The starting design is a nanobody modelled against a DUF306 domain-containing protein from Mucilaginibacter, its CDR loops lying across the target's strands and adjoining loops. All structures and binding outcomes here are computed, not measured.

Target: MKISFTYLTPALVLTIALLGGCAENKSANPAPLPSGTFSGEFRLLHRTPGFTNIDTIKAAIQLVLQNGTTFKVLGDTTNLHAGSTGHYSLNGGNLTFQDNTHGGAKTQLNGTYSYFYDGGGALQMVFNSADTLTLQYDLKKVN

Starting nanobody: DVQLQASGGGSVQAGGSLRLSCVASQNIFRFLFMGWYRQVPGSQRERVALISYSSTEYAGSVEGRFTISRDNAKNSIYLQMNNLKPEDSAVYYCRAADDSTYWGQGTQVTVSS

Structure prediction before any mutation:
């Protein structure tokens, strides 16, 4: 599991996380595994460490999560995000995606994501590398 | 349509503690980072602490005394301020950022010697 990044001072981050009484940035949603069709925005966010400017590229997508086993990405899959398909599961409190699609230069939905799921309509998933690259899925359930 | 509400300011004597809270009107998991800034009259707003998905950052002047934390279930961030000094007196603002920047209204912290 890893949403966490070490972009400037990894030792400093670990030290703060070990201080007693300090709340850690943890987002563990209880089971169950998300299921259904979700629609919203995929974002590719880039931040240079030490700066607060964020470069953002976006695509409107749907994420179909079927029966706790398979997934499919639909919507705007022409440029930024691949029309990904594959399998998903919970692994250690995170969502893990095995993307069987060959997307070329497009982003695939692959790997392990931390997530927030309120059980009713909001599904948010994040992959974060060193706080310099973040992939966000900011989705709401479609009825 | 993101709204941020900061609270928890007040007056304390030097050496005391305060805890600031900032509550967002939307799920905060969407933000790349949130943070606390402070401003004294006549100065620019300065960064105090940031929290992202995986890390925290602190201004050198508060490191070891202040702790930022995040509670996604309550759509809130916090700033625990310990061993307060008179130079910590300021209006404190919370910030949230995705591809836009959002600011809360300030909360006054006053530390008397």
């Amino acid at each position: 599991m890893k949403i966490s990044f070490t972009y400037l001072t990894p030792a400093l981050v670990l030290t703060i996380a070990l201080l007693g009484g300090c709340a850690e940035n943890k987002s563990a949603n209880p089971a169950p595994l998300p299921s259904g069709t979700f629609s919203g925005e995929f974002r590719l966010l880039h931040r240079t460490p030490g700066f607060t400017n964020i470069d953002t590229i976006k695509a409107a997508i749907q994420l179909v999560l079927q029966n706790g086993t398979t997934f499919k990405v639909l919507g705007d899959t022409t440029n930024l995000h691949a029309g990904s398909t594959g399998h998903y599961s919970l692994n250690g409190g995170n969502l893990t995606f095995q993307d069987n699609t060959h997307g070329g230069a497009k982003t695939q939905l692959n790997g392990t994501y931390s997530y927030f799921y309120d059980g009713g309509g909001a599904l948010q998933m994040v992959f974060n590398s060193a706080d310099t690259l973040t992939l966000q899925y900011d989705l709401k359930k479609v009825n | 349509d993101v709204q941020l509400q900061a609270s928890g300011g007040g007056s304390v004597q030097a050496g005391g503690s305060l805890r600031l809270s900032c509550v967002a009107s939307q799920n905060i998991f969407r933000f790349l980072f949130m943070g606390w800034y402070r401003q004294v009259p006549g100065s620019q707003r300065e960064r105090v602490a940031l929290i992202s998905y995986s890390s925290t950052e602190y201004a050198g002047s508060v490191e070891g005394r202040f702790t930022i934390s995040r509670d996604n279930a309550k759509n809130s961030i916090y700033l625990q301020m310990n061993n307060l000094k008179p130079e910590d007196s300021a209006v404190y603002y919370c910030r949230a950022a995705d591809d836009s920047t959002y600011w809360g209204q300030g909360t006054q912290v006053t530390v008397s010697s």

Numbering is sequential along each chain, not by antibody convention. In CDR1, the binder's Phe29 rests on the target's strands around Phe116 and Val126. In CDR2, Tyr53 lies against the target's Val126, Asn128 and Thr134, while nearby serines hydrogen-bond to target Asp131. In CDR3, Asp99 pairs with target Lys58. Every swap is in the binder, and each candidate is built on and compared with the incumbent, the best design so far.

With isoleucine in place of Arg30, the candidate outperforms the starting design in silico. Arginine offered only a backbone hydrogen bond to target Gln136. Isoleucine keeps it and packs against the target's Gln124, Gln136 and Asp138 as the pose shifts. A compact, branched side chain seems to suit this strand surface, and the swap is carried forward.

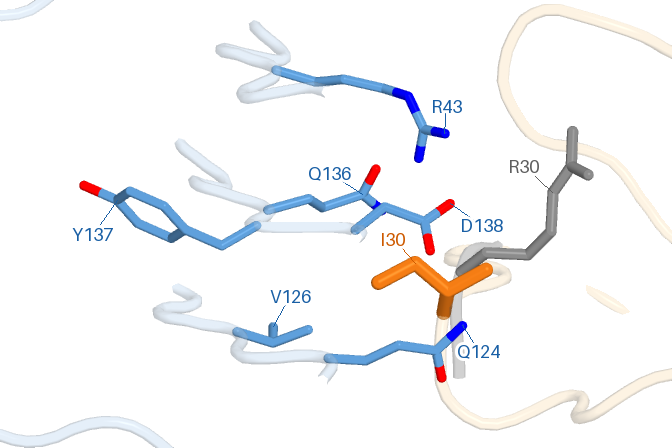
Isoleucine in place of Arg30 near target Gln124, Gln136 and Asp138, with the old side chain gray, the new orange and target residues blue. These views use one predicted model apiece and draw its polar contacts as dashes; the text goes by what most predictions agree on, which may be fewer bonds.

Phenylalanine in place of Tyr53 sharply reduces predicted binding. The tyrosine packed on the target's Val126, Asn128 and Thr134 and hydrogen-bonded to its Gln136; the candidate has no reliable pose. Only the hydroxyl is removed, so that hydrogen bond probably matters.

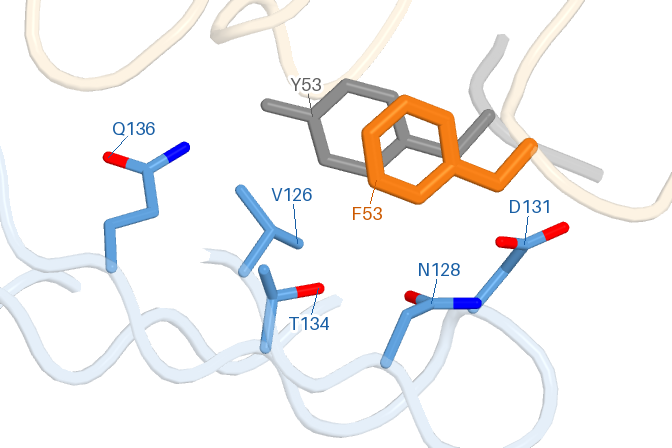
Phenylalanine in place of Tyr53, with target Val126, Asn128, Thr134 and Gln136.

Glutamine in place of both Asn27 and Ile30 gives much lower predicted affinity. Asn27 touched target Phe116 and hydrogen-bonded to target Gln124, beside Ile30's packing site. A longer reach at 27 or added polarity at 30 could be responsible, but no dependable pose emerges.

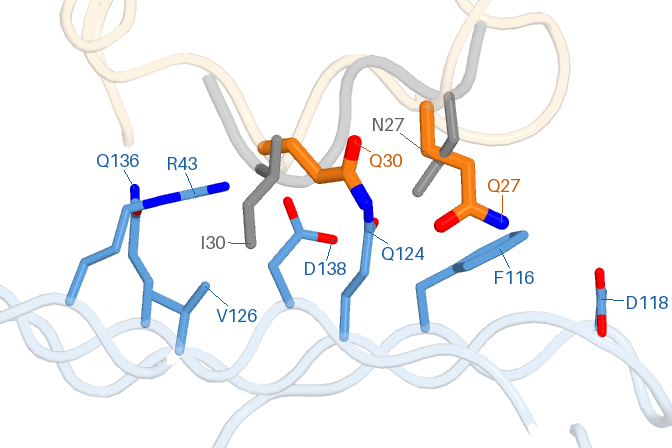
Glutamines in place of Asn27 and Ile30, laid onto the incumbent's pose near target Phe116, Gln124 and Gln136.

A candidate with glutamate in place of Tyr53 and lysine in place of Ser55 underperforms badly in silico. Its placement is uncertain. Ser55 only grazed target Asp131, so the likelier cost is trading Tyr53's ring for a carboxylate, though the swaps are not separated.

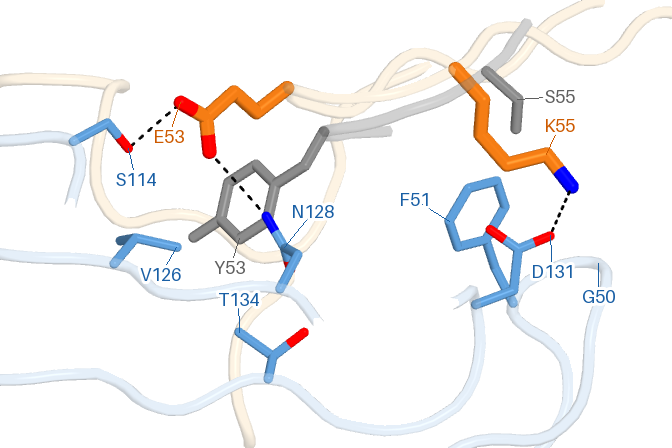
Glutamate in place of Tyr53 and lysine in place of Ser55, with target Val126, Asn128 and Asp131.

With arginine in place of Ile30, Ser54 and Ser55, and asparagine in place of Leu32, predicted binding is greatly reduced. Leu32 packed on the target's Leu45 and Asp131, and Ser54 hydrogen-bonded to that aspartate. Arginines might seem natural partners for it, yet no convincing pose forms, perhaps through crowding or lost CDR1 packing.

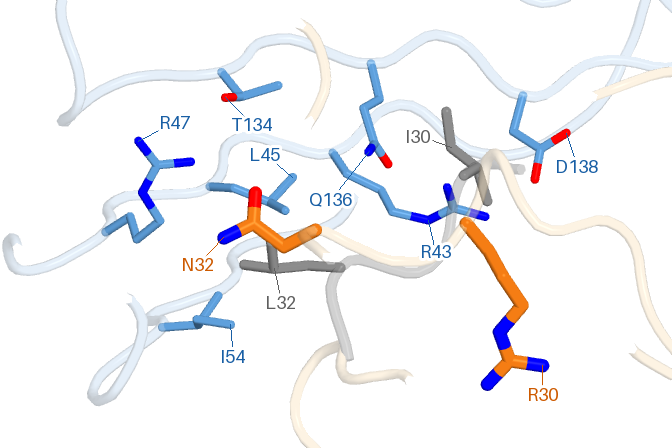
Asparagine in place of Leu32 and arginine in place of Ile30, with target Leu45, Gln136 and Asp138.

Leucine in place of Phe33, together with tyrosine in place of Ser52, improves predicted binding. Leucine keeps the contact with target Ile54 but releases target Arg47. Tyrosine gives up serine's hydrogen bond to target Asp131 and packs on both that residue and the arginine, while the binder's Tyr53 and Ser55 gain backbone hydrogen bonds to the aspartate. One ring may take over from the other, seating CDR2 better. Both swaps join the incumbent.

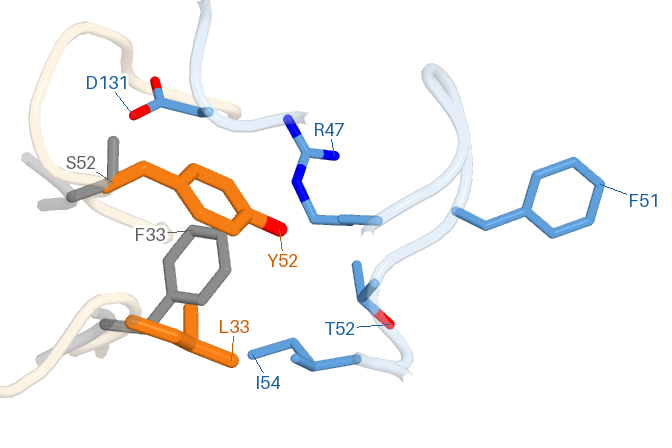
Tyrosine in place of Ser52 and leucine in place of Phe33, with target Arg47, Ile54 and Asp131.

Glutamate in place of Asp99 leaves predicted binding essentially unchanged. Either acid packs on target Thr56 and pairs with target Lys58. Glutamate escapes the like charge of target Glu41 but loses contact with target Arg43, and the salt bridge from binder Glu57 to target Arg47 disappears. These changes may cancel, and the incumbent stays.

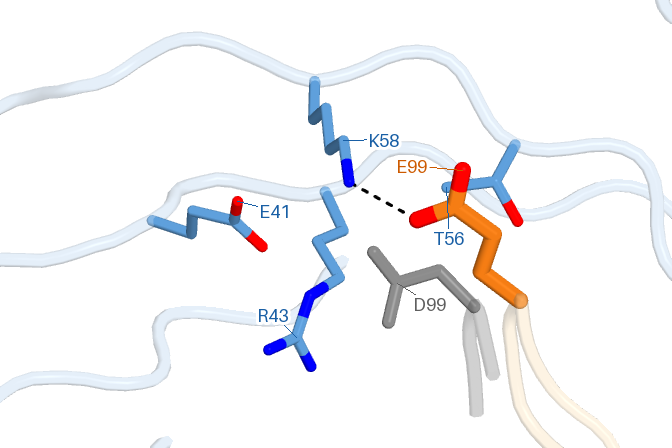
Glutamate in place of Asp99, with target Glu41, Arg43, Thr56 and Lys58.

Histidine in place of Phe29, threonine in place of Ile30, arginine in place of Tyr52 and serine in place of Tyr53 yield far lower predicted affinity. Packing residues in both loops turn smaller or more polar, and the complex has no trustworthy pose. Arginine at 52 would also face the like charge of target Arg47.

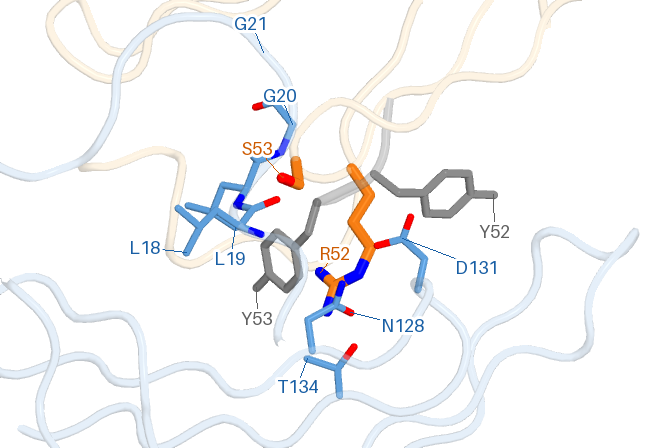
Serine in place of Tyr53 and arginine in place of Tyr52, laid onto the incumbent's pose near target Asn128, Asp131 and Thr134.

With alanine in place of Phe29, threonine in place of Ile30, arginine in place of Leu32 and glutamine in place of Tyr52, the candidate underperforms by a wide margin in silico. The old side chains covered the target's Phe116, Gln124, Leu45 and Arg47, respectively. Losing so much nonpolar surface plausibly explains why no firm pose appears.

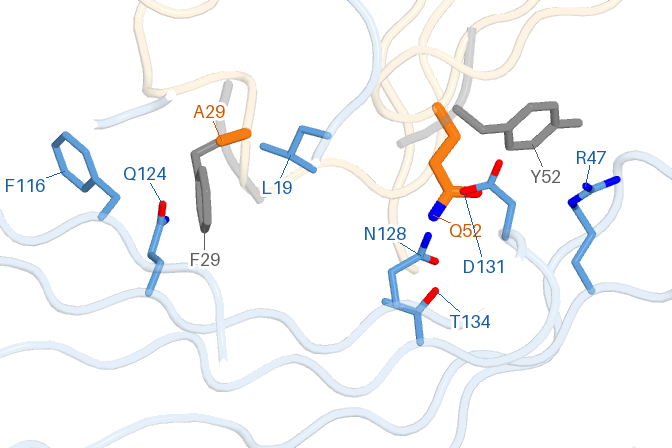
Glutamine in place of Tyr52 and alanine in place of Phe29, laid onto the incumbent's pose near target Arg47, Phe116 and Asp131.

Alanine in place of Leu50, asparagine in place of Asp98, glutamate in place of Asp99 and aspartate in place of Thr101 give higher predicted affinity. Asp98 paired with target Arg43 but sat near the like-charged target Asp138. Neutral Asn98 hydrogen-bonds to target Gln136 instead, and Glu99 switches its salt bridge from target Lys58 to Arg43. Ala50 gives up contact with target Thr52, and position 101 has no steady contact either way. Relief of repulsion is a reasonable explanation, though only Glu99 has been tried alone, without benefit. All four swaps are carried forward.

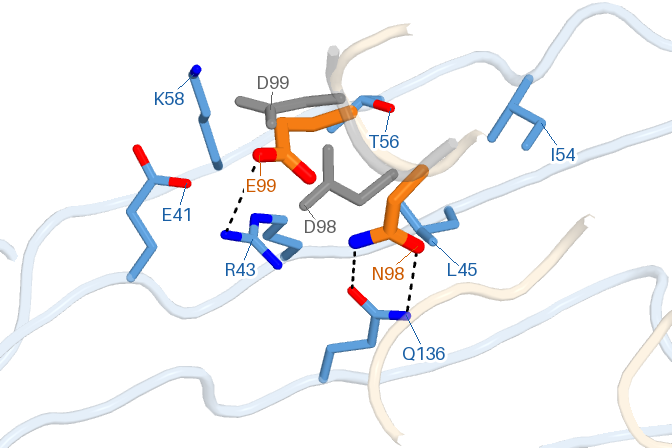
Glutamate in place of Asp99 and asparagine in place of Asp98, with target Arg43, Lys58 and Gln136.

Predicted binding is much reduced by glutamate in place of Ile30 and phenylalanine in place of Ser54. Without a credible pose, the causes are conjecture: glutamate would put negative charge beside target Asp138, and phenylalanine cannot make serine's side-chain hydrogen bond to target Asp131.

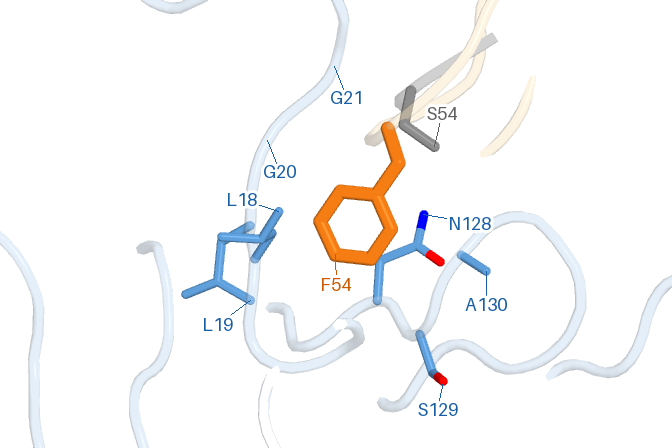
Phenylalanine in place of Ser54, with target Asn128, Ser129 and Ala130.

A candidate carrying glutamine in place of Asn27 and Glu57, tryptophan in place of Phe29 and valine in place of Ala97 underperforms heavily in silico. No pose is well defined. Tryptophan may fit Phe29's site poorly, and neutralizing Glu57 forfeits its salt bridge with target Arg47. Ala97 had only brushed target Ile54.

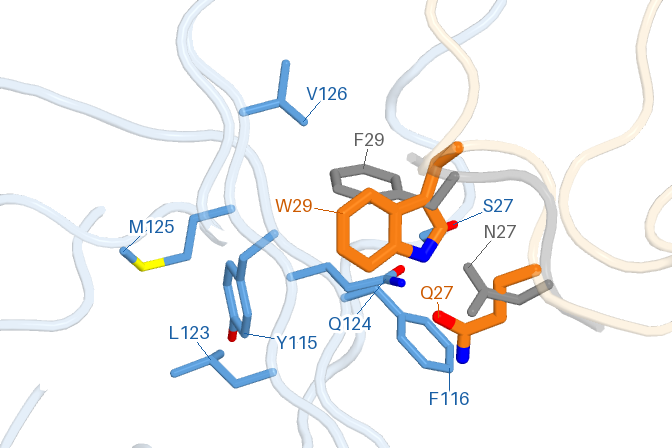
Tryptophan in place of Phe29 and glutamine in place of Asn27, laid onto the incumbent's pose near target Phe116, Gln124 and Val126.

With phenylalanine in place of Asn27 and tyrosine in place of Phe29, predicted affinity is far lower. Tyr29 keeps the old packing and adds hydrogen bonds to target Ser114 and the backbone of target Tyr115. However, Phe27 cannot hydrogen-bond to target Gln124, the pose shifts, and Ile30 stops packing on target Gln136. New hydrogen bonds apparently need not compensate for a disturbed fit.

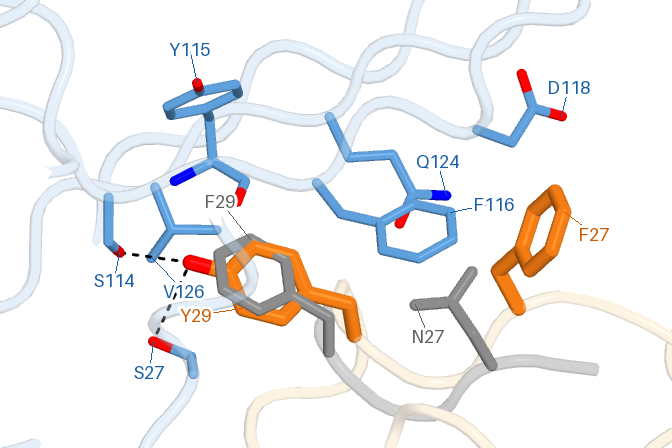
Tyrosine in place of Phe29 and phenylalanine in place of Asn27, with target Ser114, Tyr115, Phe116 and Gln124.

Leucine in place of Phe29 and asparagine in place of Ser54 strongly reduce predicted binding. Leucine reaches the same target residues as the ring, perhaps less snugly, while Asn54 keeps only the backbone hydrogen bond to target Asp131. Target Gln136 loses Ile30's packing and Asn98's hydrogen bond. Glu99 regains its salt bridge with target Lys58, seemingly too little to compensate.

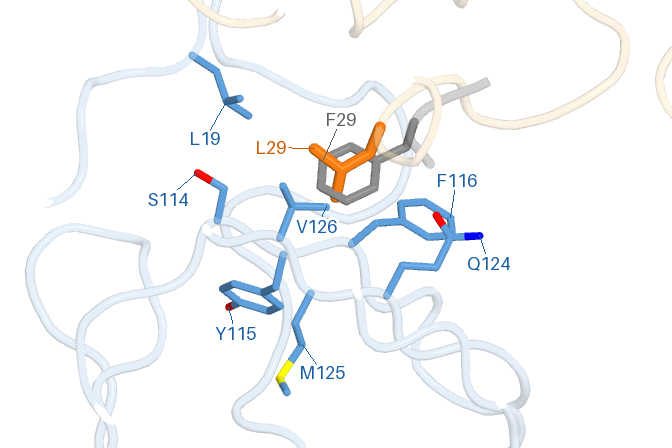
Leucine in place of Phe29, with target Tyr115, Phe116, Gln124 and Val126.

Glutamate in place of Phe29, valine in place of Leu33, arginine in place of Tyr53 and glutamine in place of Glu57 make a candidate that underperforms severely in silico. Its pose is unresolved. Charges replace both rings flanking target Val126, probably the main cost, though Leu33's packing on target Thr52 and Ile54 and Glu57's salt bridge are also at stake.

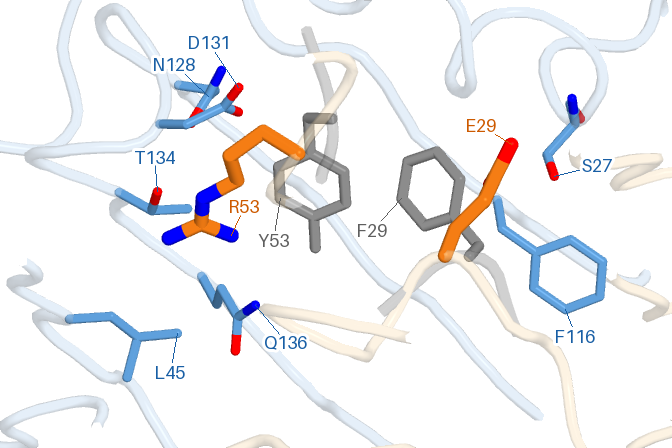
Arginine in place of Tyr53 and glutamate in place of Phe29, laid onto the incumbent's pose near target Phe116, Asn128 and Gln136.

With serine in place of Tyr52, threonine in place of Tyr53, asparagine in place of Ser55 and arginine in place of Glu99, predicted affinity is much lower. The small hydroxyl side chains presumably cannot cover what the tyrosines did around target Arg47, Asp131 and Val126. The charge reversal at 99 would also oppose target Arg43. No reliable pose results.

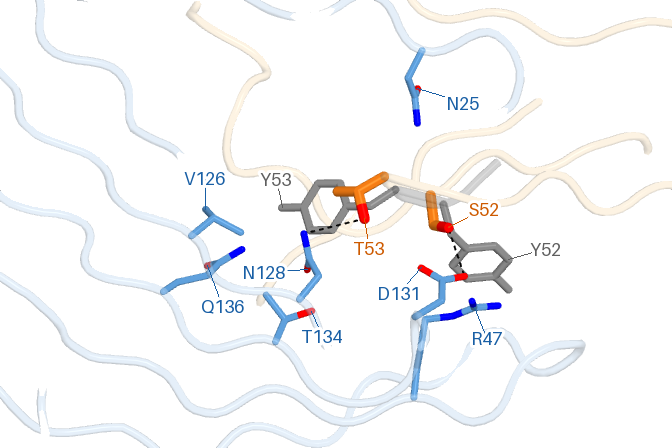
Threonine in place of Tyr53 and serine in place of Tyr52, with target Arg47, Asp131 and Gln136.

Serine in place of Phe29 greatly reduces predicted binding. The ring spanned the target's Ser114, Tyr115, Phe116, Gln124 and Val126, and this swap alone leaves the nanobody without a settled pose, suggesting that the ring anchors CDR1.

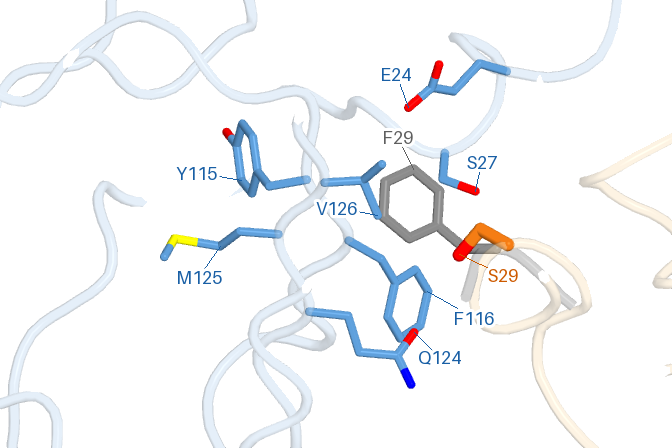
Serine in place of Phe29, laid onto the incumbent's pose near target Tyr115, Phe116 and Val126.

Alanine in place of Phe29 gives far lower predicted affinity. A methyl group cannot span that patch, and the pose is again uncertain. Since alanine is nonpolar, missing bulk, rather than polarity alone, probably explains both single swaps.

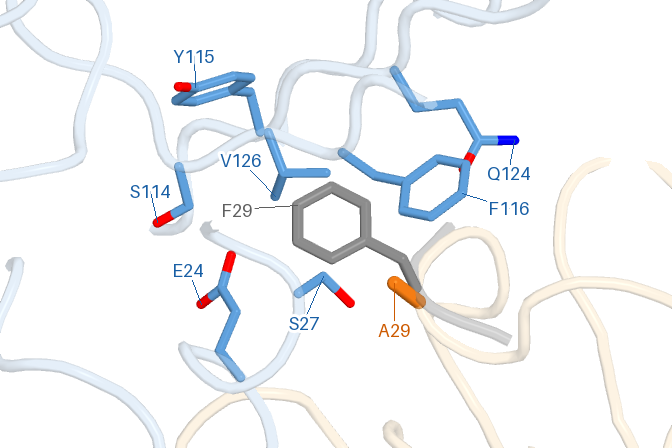
Alanine in place of Phe29, laid onto the incumbent's pose near target Ser114, Phe116 and Val126.

The best design overall carries Ile30, Leu33, Ala50, Tyr52, Asn98, Glu99 and Asp101. It far outperforms the starting design in silico, with a confidently predicted interface.

Final nanobody: DVQLQASGGGSVQAGGSLRLSCVASQNIFIFLLMGWYRQVPGSQRERVAAIYYSSTEYAGSVEGRFTISRDNAKNSIYLQMNNLKPEDSAVYYCRAANESDYWGQGTQVTVSS

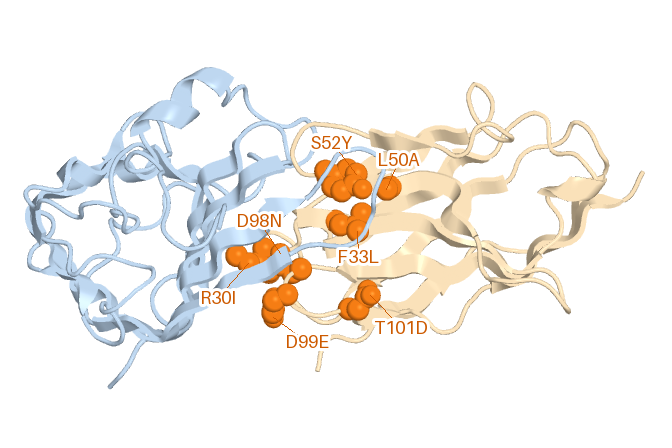
The whole final complex, target pale blue and binder pale orange, with side chains that differ from the start as orange spheres.

For this target, the predictions favor phenylalanine at binder position 29, on the patch around target Phe116 and Val126, and tyrosine at 53, hydrogen-bonded to target Gln136. Compact, nonpolar isoleucine suits the strand surface at 30. Evidence from combined swaps supports Asn27, leucines at 32 and 33, Tyr52 against target Arg47, and serines at 54 and 55 bonding to target Asp131. It also supports acids at 57 and 99 facing the target's arginines, with a neutral amide at 98 near target Asp138. The predictions argue against shrinking Phe29 or removing Tyr53's hydroxyl and, less directly, against putting charge on the packing positions or bulk beside target Asp131 at 54 and 55.